# Mutations in a helical minibinder against 5-hydroxyisourate hydrolase

The surface of 5-hydroxyisourate hydrolase that the binder covers is formed by β-strands and their neighbouring loops. The strands present leucine, proline and histidine side chains, and the loops add mostly polar and charged ones. The binder is a 75-residue minibinder with three helices. All structures and binding outcomes here are computed predictions, not experimental measurements.

Target sequence: MGRLTTHVLDTTHGLPGAEIKVELYKVNEDSTEKLATVLTNSDGRTDAPILAGNNFLPGKYQLVFYVADYYKSKGVELDGVPFLDDVVIRFGLDDPDAHYHVPLLVSPYSFSTYRGS

Starting binder sequence: MEEEGEEDEEELQFFREAAELALDYASQGRIEQAEAILRFMEWFAEDDVDEDEREEILELIAYVRSRIIEAYKNQ

The two are predicted to dock like this:
Amino acid sequence: MGRLTTHVLDTTHGLPGAEIKVELYKVNEDSTEKLATVLTNSDGRTDAPILAGNNFLPGKYQLVFYVADYYKSKGVELDGVPFLDDVVIRFGLDDPDAHYHVPLLVSPYSFSTYRGS
Amino acid sequence: MEEEGEEDEEELQFFREAAELALDYASQGRIEQAEAILRFMEWFAEDDVDEDEREEILELIAYVRSRIIEAYKNQ
Repeated sequence: MGRLTTHVLDTTHGLPGAEIKVELYKVNEDSTEKLATVLTNSDGRTDAPILAGNNFLPGKYQLVFYVADYYKSKGVELDGVPFLDDVVIRFGLDDPDAHYHVPLLVSPYSFSTYRGS
Repeated sequence: MEEEGEEDEEELQFFREAAELALDYASQGRIEQAEAILRFMEWFAEDDVDEDEREEILELIAYVRSRIIEAYKNQ
């Protein structure tokens, strides 16, 4: 069945990005609506899909990864206003039966993601 | 006109970026970190990569693995 998952790699330390707060929003024409808040686990994944079941519907969505808080918790010295604060990925879900996996490679100054099918 | 999605190029670029980091760690003798990145690449390729694209990604993974082994032997 259709579901949304993520997997985070902390490229600064070469470790799974564990205990990172991730929020999911539905993006509507004039607003955004928070649908979920999760923490990544010790493998850098979530224990359950971020979105699944009857709520996994076509539409525009947004993931927010709280990476600055994560790096501060790891003892990394960031700028007073961190260059990457939250990492925001806005994307579309089209096929309600598909698995959408949104990975994140992240450091304090860069990130990378892609859309898998 | 080719409709190869930017997603396919972004997927391979994603793995290339991971590979570069792993190789950089390996070149520094940071074998544990290099192996962690390689493991991440392997998990990702197994679960989330279309079969048509897996060959190039698996070749990249194999290359990174071999370079990590060489770095370990030179420790």

Each trial makes one mutation in the running best, initially the starting binder, and is compared with it.

## Trial 1: alanine 36 to valine

Binder Ala36, in helix 2, becomes valine. The alanine has no assignable contacts, because the starting binder cannot be placed reliably on the target. The mutation is predicted to be beneficial, and the variant becomes the running best.

Val36 rests against target Leu15 and Pro16. Its two extra methyl groups probably reach this nonpolar patch better than alanine can, helping the binder settle into a defined position.

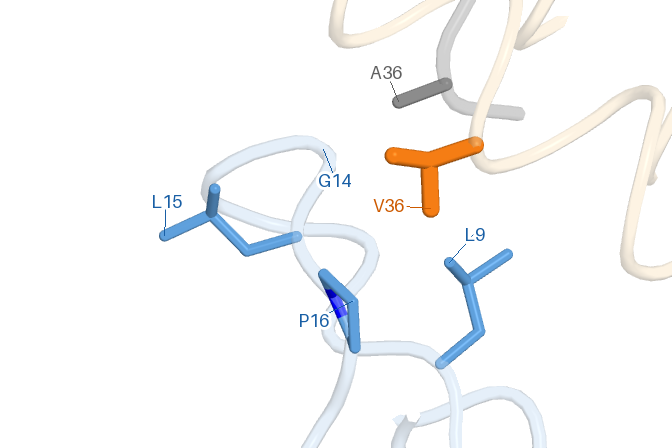
Binder alanine 36 to valine, with the old side chain in gray, the new one in orange, and target Leu9, Gly14, Leu15 and Pro16 in blue. In every panel, a dashed line is a polar contact in that particular model; a bond that most other predictions lack is treated as absent in the text.

## Trial 2: serine 27 to lysine

Lysine replaces binder Ser27, a helix 1 residue with no consistent target contact. Predicted binding is essentially unchanged, and serine stays. The lysine finds no lasting partner either, which suggests that its added length and charge lie outside the interface.

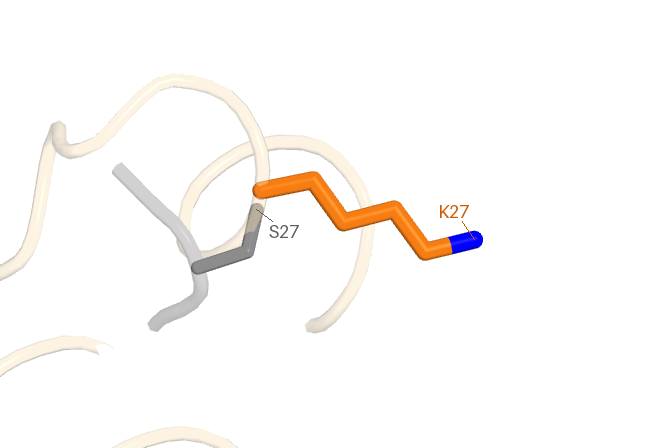
Binder serine 27 to lysine, with no target residue near enough to draw.

## Trial 3: phenylalanine 40 to valine

Binder Phe40, which packs from helix 2 against target His7, Leu9 and Leu105, is changed to valine. Predicted binding is far weaker, and the mutation is discarded.

The variant no longer adopts a reliable position on the target. Valine is hydrophobic but probably too short to span these strand residues as the ring does, so size appears to matter as well as nonpolar character.

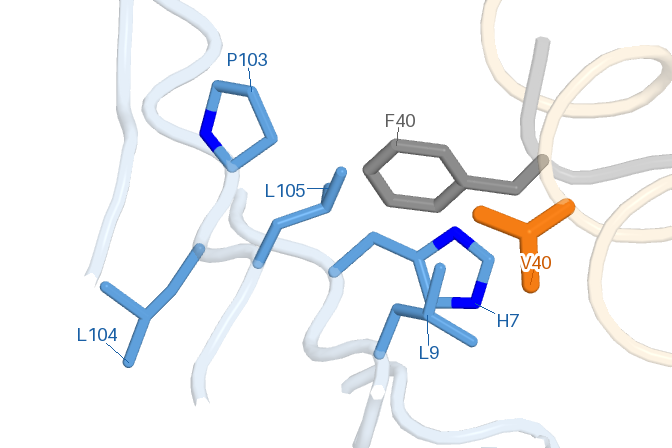
Binder phenylalanine 40 to valine, beside target His7, Leu9, Pro103 and Leu105.

## Trial 4: phenylalanine 44 to glutamate

One turn along helix 2, binder Phe44 lies against target His101, Pro103 and Tyr114. Its mutation to glutamate is predicted to be strongly beneficial and joins Val36 in the running best.

Glu44 hydrogen-bonds to target His7 and His101 and also packs against His7. The likely explanation is that these histidines are better served by a polar partner. A carboxylate can accept hydrogen bonds from their imidazole rings, whereas phenylalanine mainly covers surface.

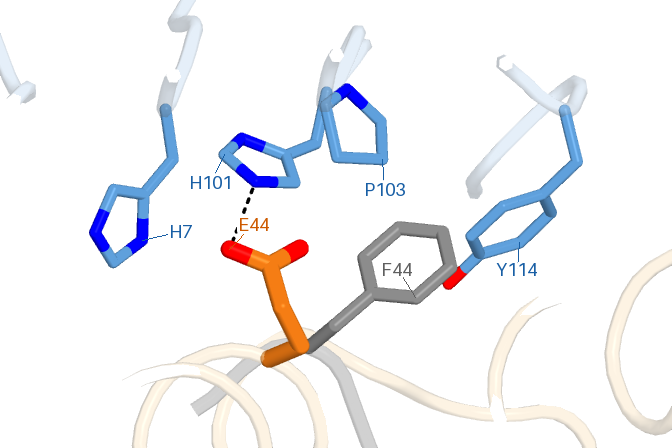
Binder phenylalanine 44 to glutamate, with target His7, His101, Pro103 and Tyr114.

## Trial 5: phenylalanine 14 to arginine

In helix 1, arginine replaces binder Phe14, whose ring contacts target Pro103, Leu105, Ser112, Thr113 and Tyr114. The mutation is predicted to be strongly deleterious, so the running best keeps phenylalanine.

With Arg14, no dependable bound arrangement emerges. A flexible, charged side chain probably suits the proline and leucine surface poorly, since it gives up the ring's packing and is costly to remove from water.

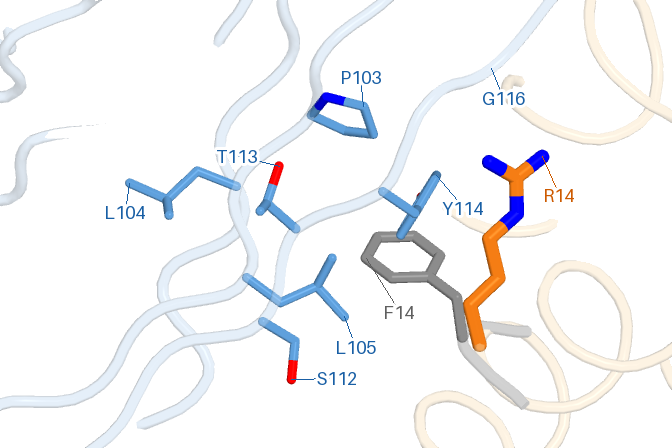
Binder phenylalanine 14 to arginine, facing target Pro103, Leu105, Ser112, Thr113 and Tyr114.

## Trial 6: aspartate 48 to histidine

Binder Asp48, near the end of helix 2, only grazes target His99 and Ser117. With histidine in its place, predicted binding is stronger, and the running best now carries Val36, Glu44 and His48.

His48 packs against target His101 and Ser117, and its backbone hydrogen-bonds with Ser117, including a link between the two main chains. Binder Asp50, in the following loop, also gains a hydrogen bond to that serine. The ring may supply packing that aspartate lacks and so hold the helix end close enough for backbone bonding.

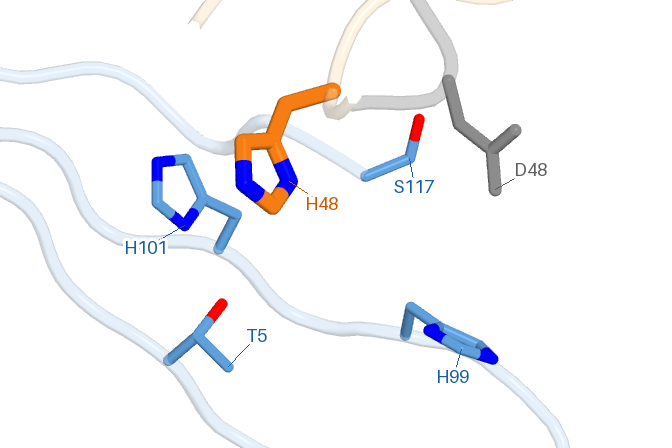
Binder aspartate 48 to histidine, with target Thr5, His99, His101 and Ser117.

## Trial 7: glutamate 11 to glutamine

Binder Glu11, in helix 1, both hydrogen-bonds to and packs against target Tyr114. Changing it to glutamine is predicted to be neutral, and the mutation is not kept. Gln11 retains the packing without the hydrogen bond, implying that this bond contributes little net stability.

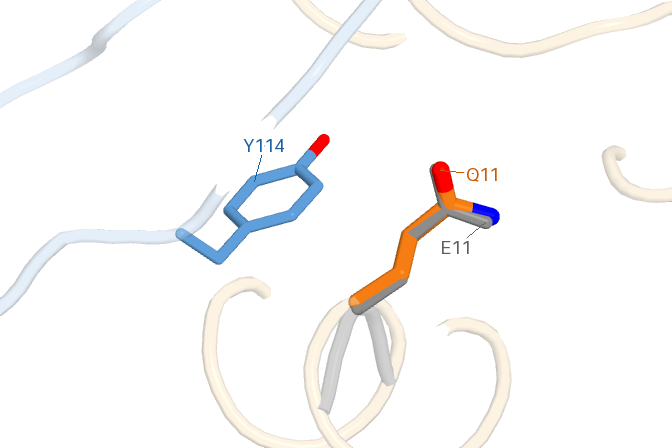
Binder glutamate 11 to glutamine, next to target Tyr114.

## Trial 8: aspartate 47 to glutamate

This mutation lengthens binder Asp47, a helix 2 residue that forms a salt bridge with target Arg45. Predicted binding stays about level, leaving the running best as it is.

Glu47 loses the salt bridge and merely brushes target Ser117. Elsewhere, binder Glu17 gains contact with target Leu105, while binder Phe14, Trp43 and Asp50 lose their respective interactions with target Ser112, Asp43 and Ser117. The salt bridge seems dispensable, perhaps because water competes for both charges.

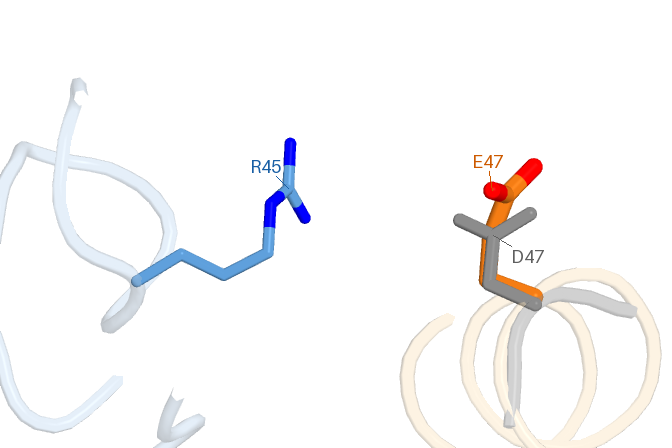
Binder aspartate 47 to glutamate, near target Arg45.

## Trial 9: isoleucine 69 to aspartate

Aspartate replaces binder Ile69, which sits in helix 3 without a regular target partner. The predicted effect is neutral, and isoleucine is retained.

Asp69 also stays off the target. Binder Glu17 gains packing with target Leu105, and binder His48 a hydrogen bond to the backbone of target Ser117. Binder Phe14 and Asp50 lose their respective links to target Ser112 and Ser117. These remote shifts may reflect variation between predictions more than the mutation itself.

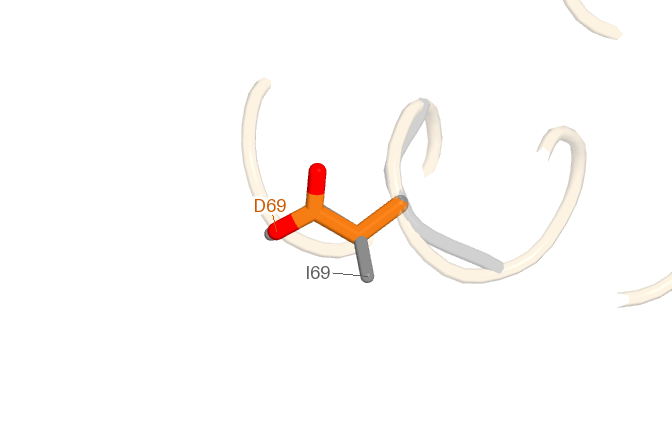
Binder isoleucine 69 to aspartate, with no target residue within drawing distance.

## Trial 10: tryptophan 43 to glutamate

Binder Trp43, in helix 2, lies across target His7, Asp43 and Arg45. Substituting glutamate makes little difference to predicted binding and is not carried forward.

Glu43 still touches target His7 and forms a salt bridge with target Arg45. Binder Glu17 again meets target Leu105, and binder Asp50 loses its bond to target Ser117. Charge pairing plausibly compensates for the lost packing of the large ring.

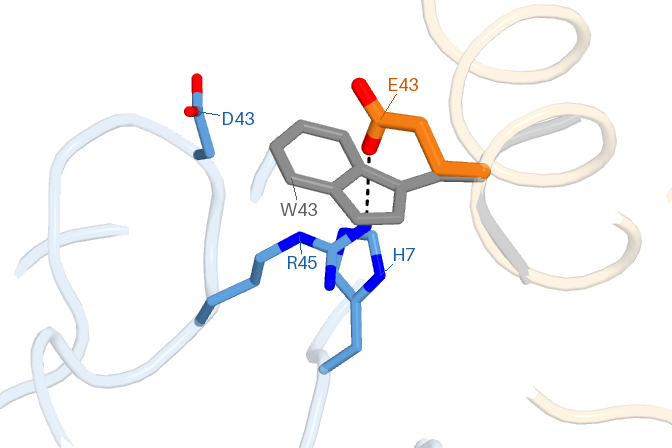
Binder tryptophan 43 to glutamate, with target His7, Asp43 and Arg45.

## Trial 11: tyrosine 25 to phenylalanine

In helix 1, binder Tyr25 hydrogen-bonds to the backbone of target Thr11, Thr12 and Gly14 and rests on Gly14. Mutation to phenylalanine, which removes the hydroxyl, is predicted to be neutral, so tyrosine remains.

Phe25 packs against target His13 and Gly14. Ring contact appears sufficient at this loop, possibly because the hydroxyl's bonds only replace similar ones to water.

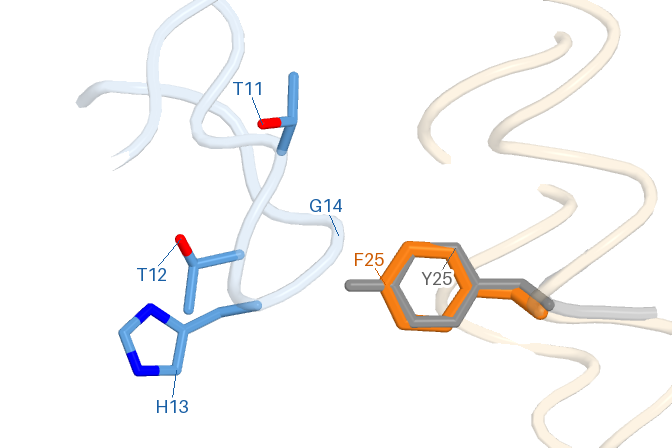
Binder tyrosine 25 to phenylalanine, beside target Thr11, Thr12, His13 and Gly14.

## Trial 12: leucine 21 to valine

Binder Leu21, which contacts target Thr11 from helix 1, is shortened to valine. Predicted binding is comparable, and the running best is unaltered. Val21 still reaches that threonine, and binder Tyr25 gains a hydrogen bond to the backbone of target His13. Either aliphatic side chain seems adequate for this small contact.

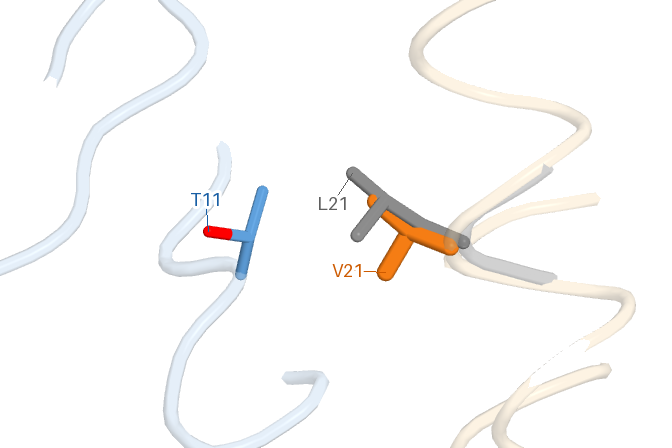
Binder leucine 21 to valine, next to target Thr11.

## Trial 13: leucine 12 to isoleucine

Binder Leu12, in helix 1, makes no persistent contact with the target. Its exchange for isoleucine is predicted to be neutral and is set aside. Ile12 likewise stays clear of the interface, which probably explains the tolerance. The bond from binder Asp50 to target Ser117 disappears again without evident cost.

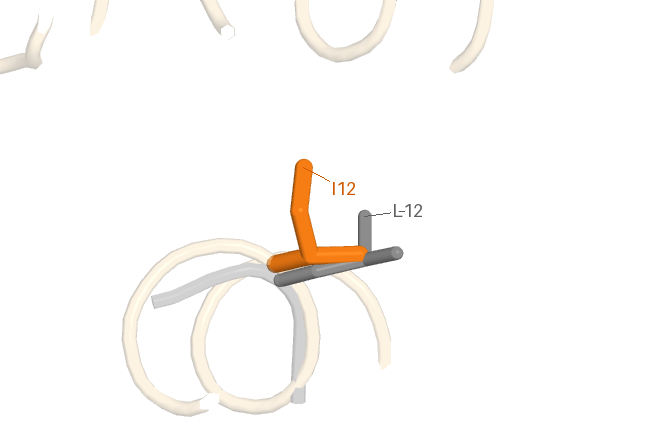
Binder leucine 12 to isoleucine, with no target residue close enough to show.

## Trial 14: arginine 30 to tyrosine

Tyrosine replaces binder Arg30, a loop residue in marginal contact with target His13. Predicted binding hardly moves, and arginine is kept. Tyr30 has no stable target partner, although binder Glu17 picks up target Leu105. The original contact is probably too slight for its loss to matter.

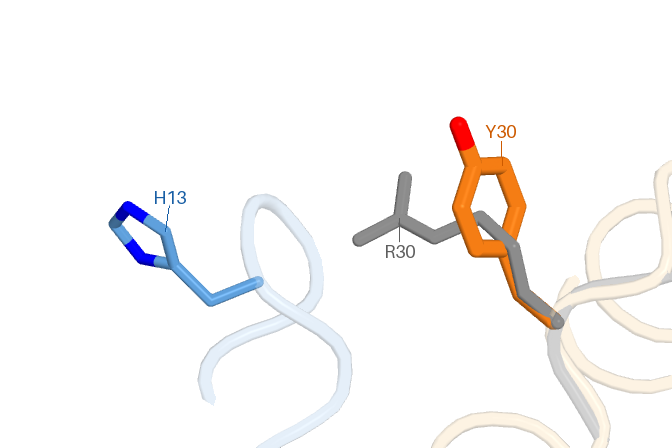
Binder arginine 30 to tyrosine, with no target residue in drawing range.

## Trial 15: tyrosine 72 to arginine

Binder Tyr72, in helix 3, does not consistently touch the target. Arginine here is predicted to be neutral and is not adopted. Arg72 is similarly unengaged, and the only gain is again binder Glu17 against target Leu105. As at position 69, the result suggests that helix 3 has little direct part in recognition.

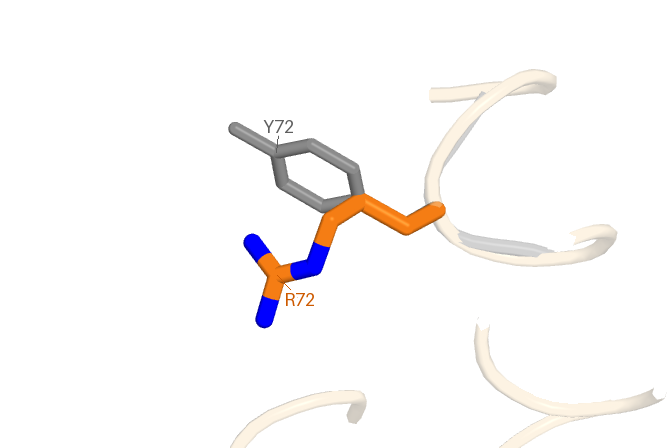
Binder tyrosine 72 to arginine, with no target residue near enough to appear.

## Trial 16: isoleucine 37 to valine

Binder Ile37, which packs from helix 2 against target Leu9, is trimmed to valine. Predicted binding is about the same, so isoleucine stays. Val37 preserves the contact, and binder Glu17 gains one with target Leu105. The missing methyl group is apparently unnecessary for reaching target Leu9.

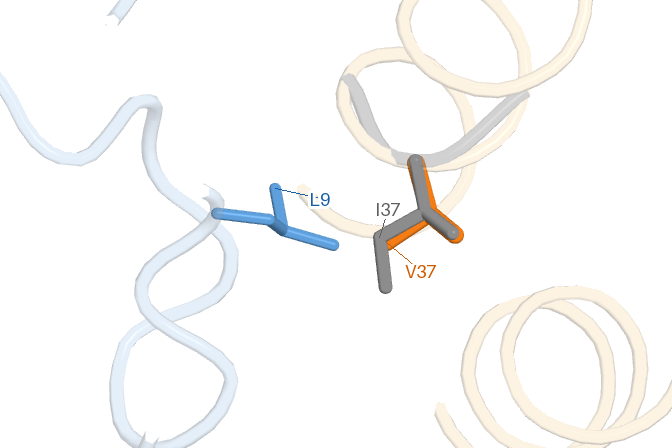
Binder isoleucine 37 to valine, beside target Leu9.

## Trial 17: tryptophan 43 to aspartate

Binder Trp43, in contact with target His7, Asp43 and Arg45, is now changed to aspartate. The mutation is predicted to be neutral, and the running best keeps tryptophan.

The new aspartate packs against target Arg45 and forms a salt bridge with it, but misses the ring's other partners. Binder Asp50 also loses its bond to target Ser117. As with glutamate at this position, a charge pair may offset reduced packing.

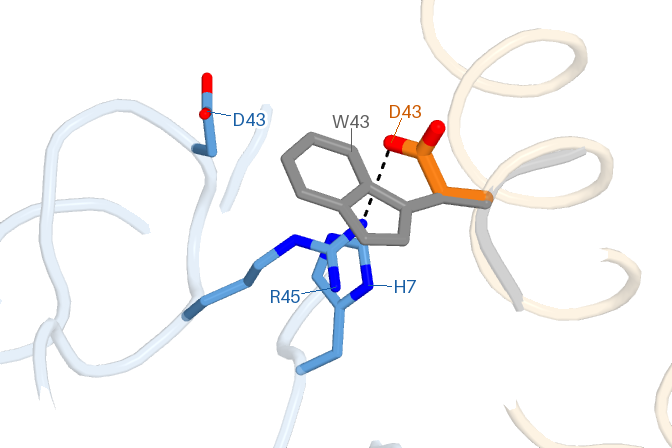
Binder tryptophan 43 to aspartate, with target His7, Asp43 and Arg45.

## The design with Val36, Glu44 and His48

The best design overall combines alanine 36 to valine, phenylalanine 44 to glutamate and aspartate 48 to histidine, all in helix 2. Its predicted binding is far stronger than that of the starting binder, and its interface is modelled with confidence.

Final binder sequence: MEEEGEEDEEELQFFREAAELALDYASQGRIEQAEVILRFMEWEAEDHVDEDEREEILELIAYVRSRIIEAYKNQ

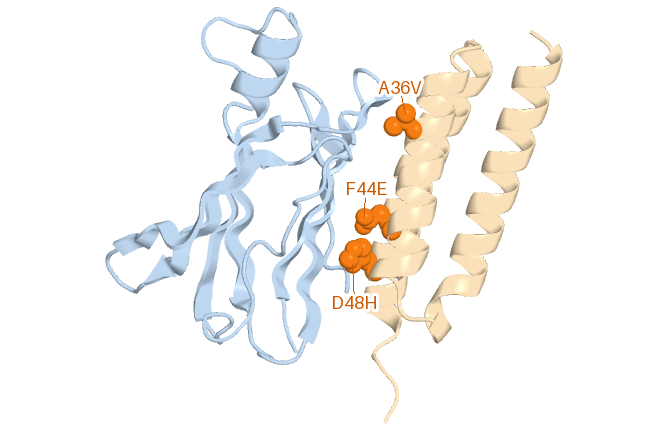
The whole complex, with the target in pale blue, the binder in pale orange, and the mutated side chains Val36, Glu44 and His48 as orange spheres.

## What the predictions favor on this target

The predictions favor large nonpolar rings at binder positions 14 and 40, covering the strand surface around target Leu9, Pro103 and Leu105. Beside them, they prefer valine to alanine at position 36, against target Leu15 and Pro16. Target His7 and His101 are best matched by a hydrogen-bond acceptor, glutamate at binder position 44, while histidine at position 48 extends the packing to target Ser117.

Other binder positions are more permissive. Positions 21 and 37 accept valine, position 25 either tyrosine or phenylalanine, and position 43 either tryptophan or an acid paired with target Arg45. The polar bonds of binder Glu11, Asp47 and Asp50 appear individually dispensable, and the mutations tried away from the interface bring no predicted gain.

The choices to avoid, according to these predictions, are a small side chain such as valine at binder position 40, a charged one such as arginine at position 14, and a purely nonpolar ring at position 44, where the target's histidines offer hydrogen bonds.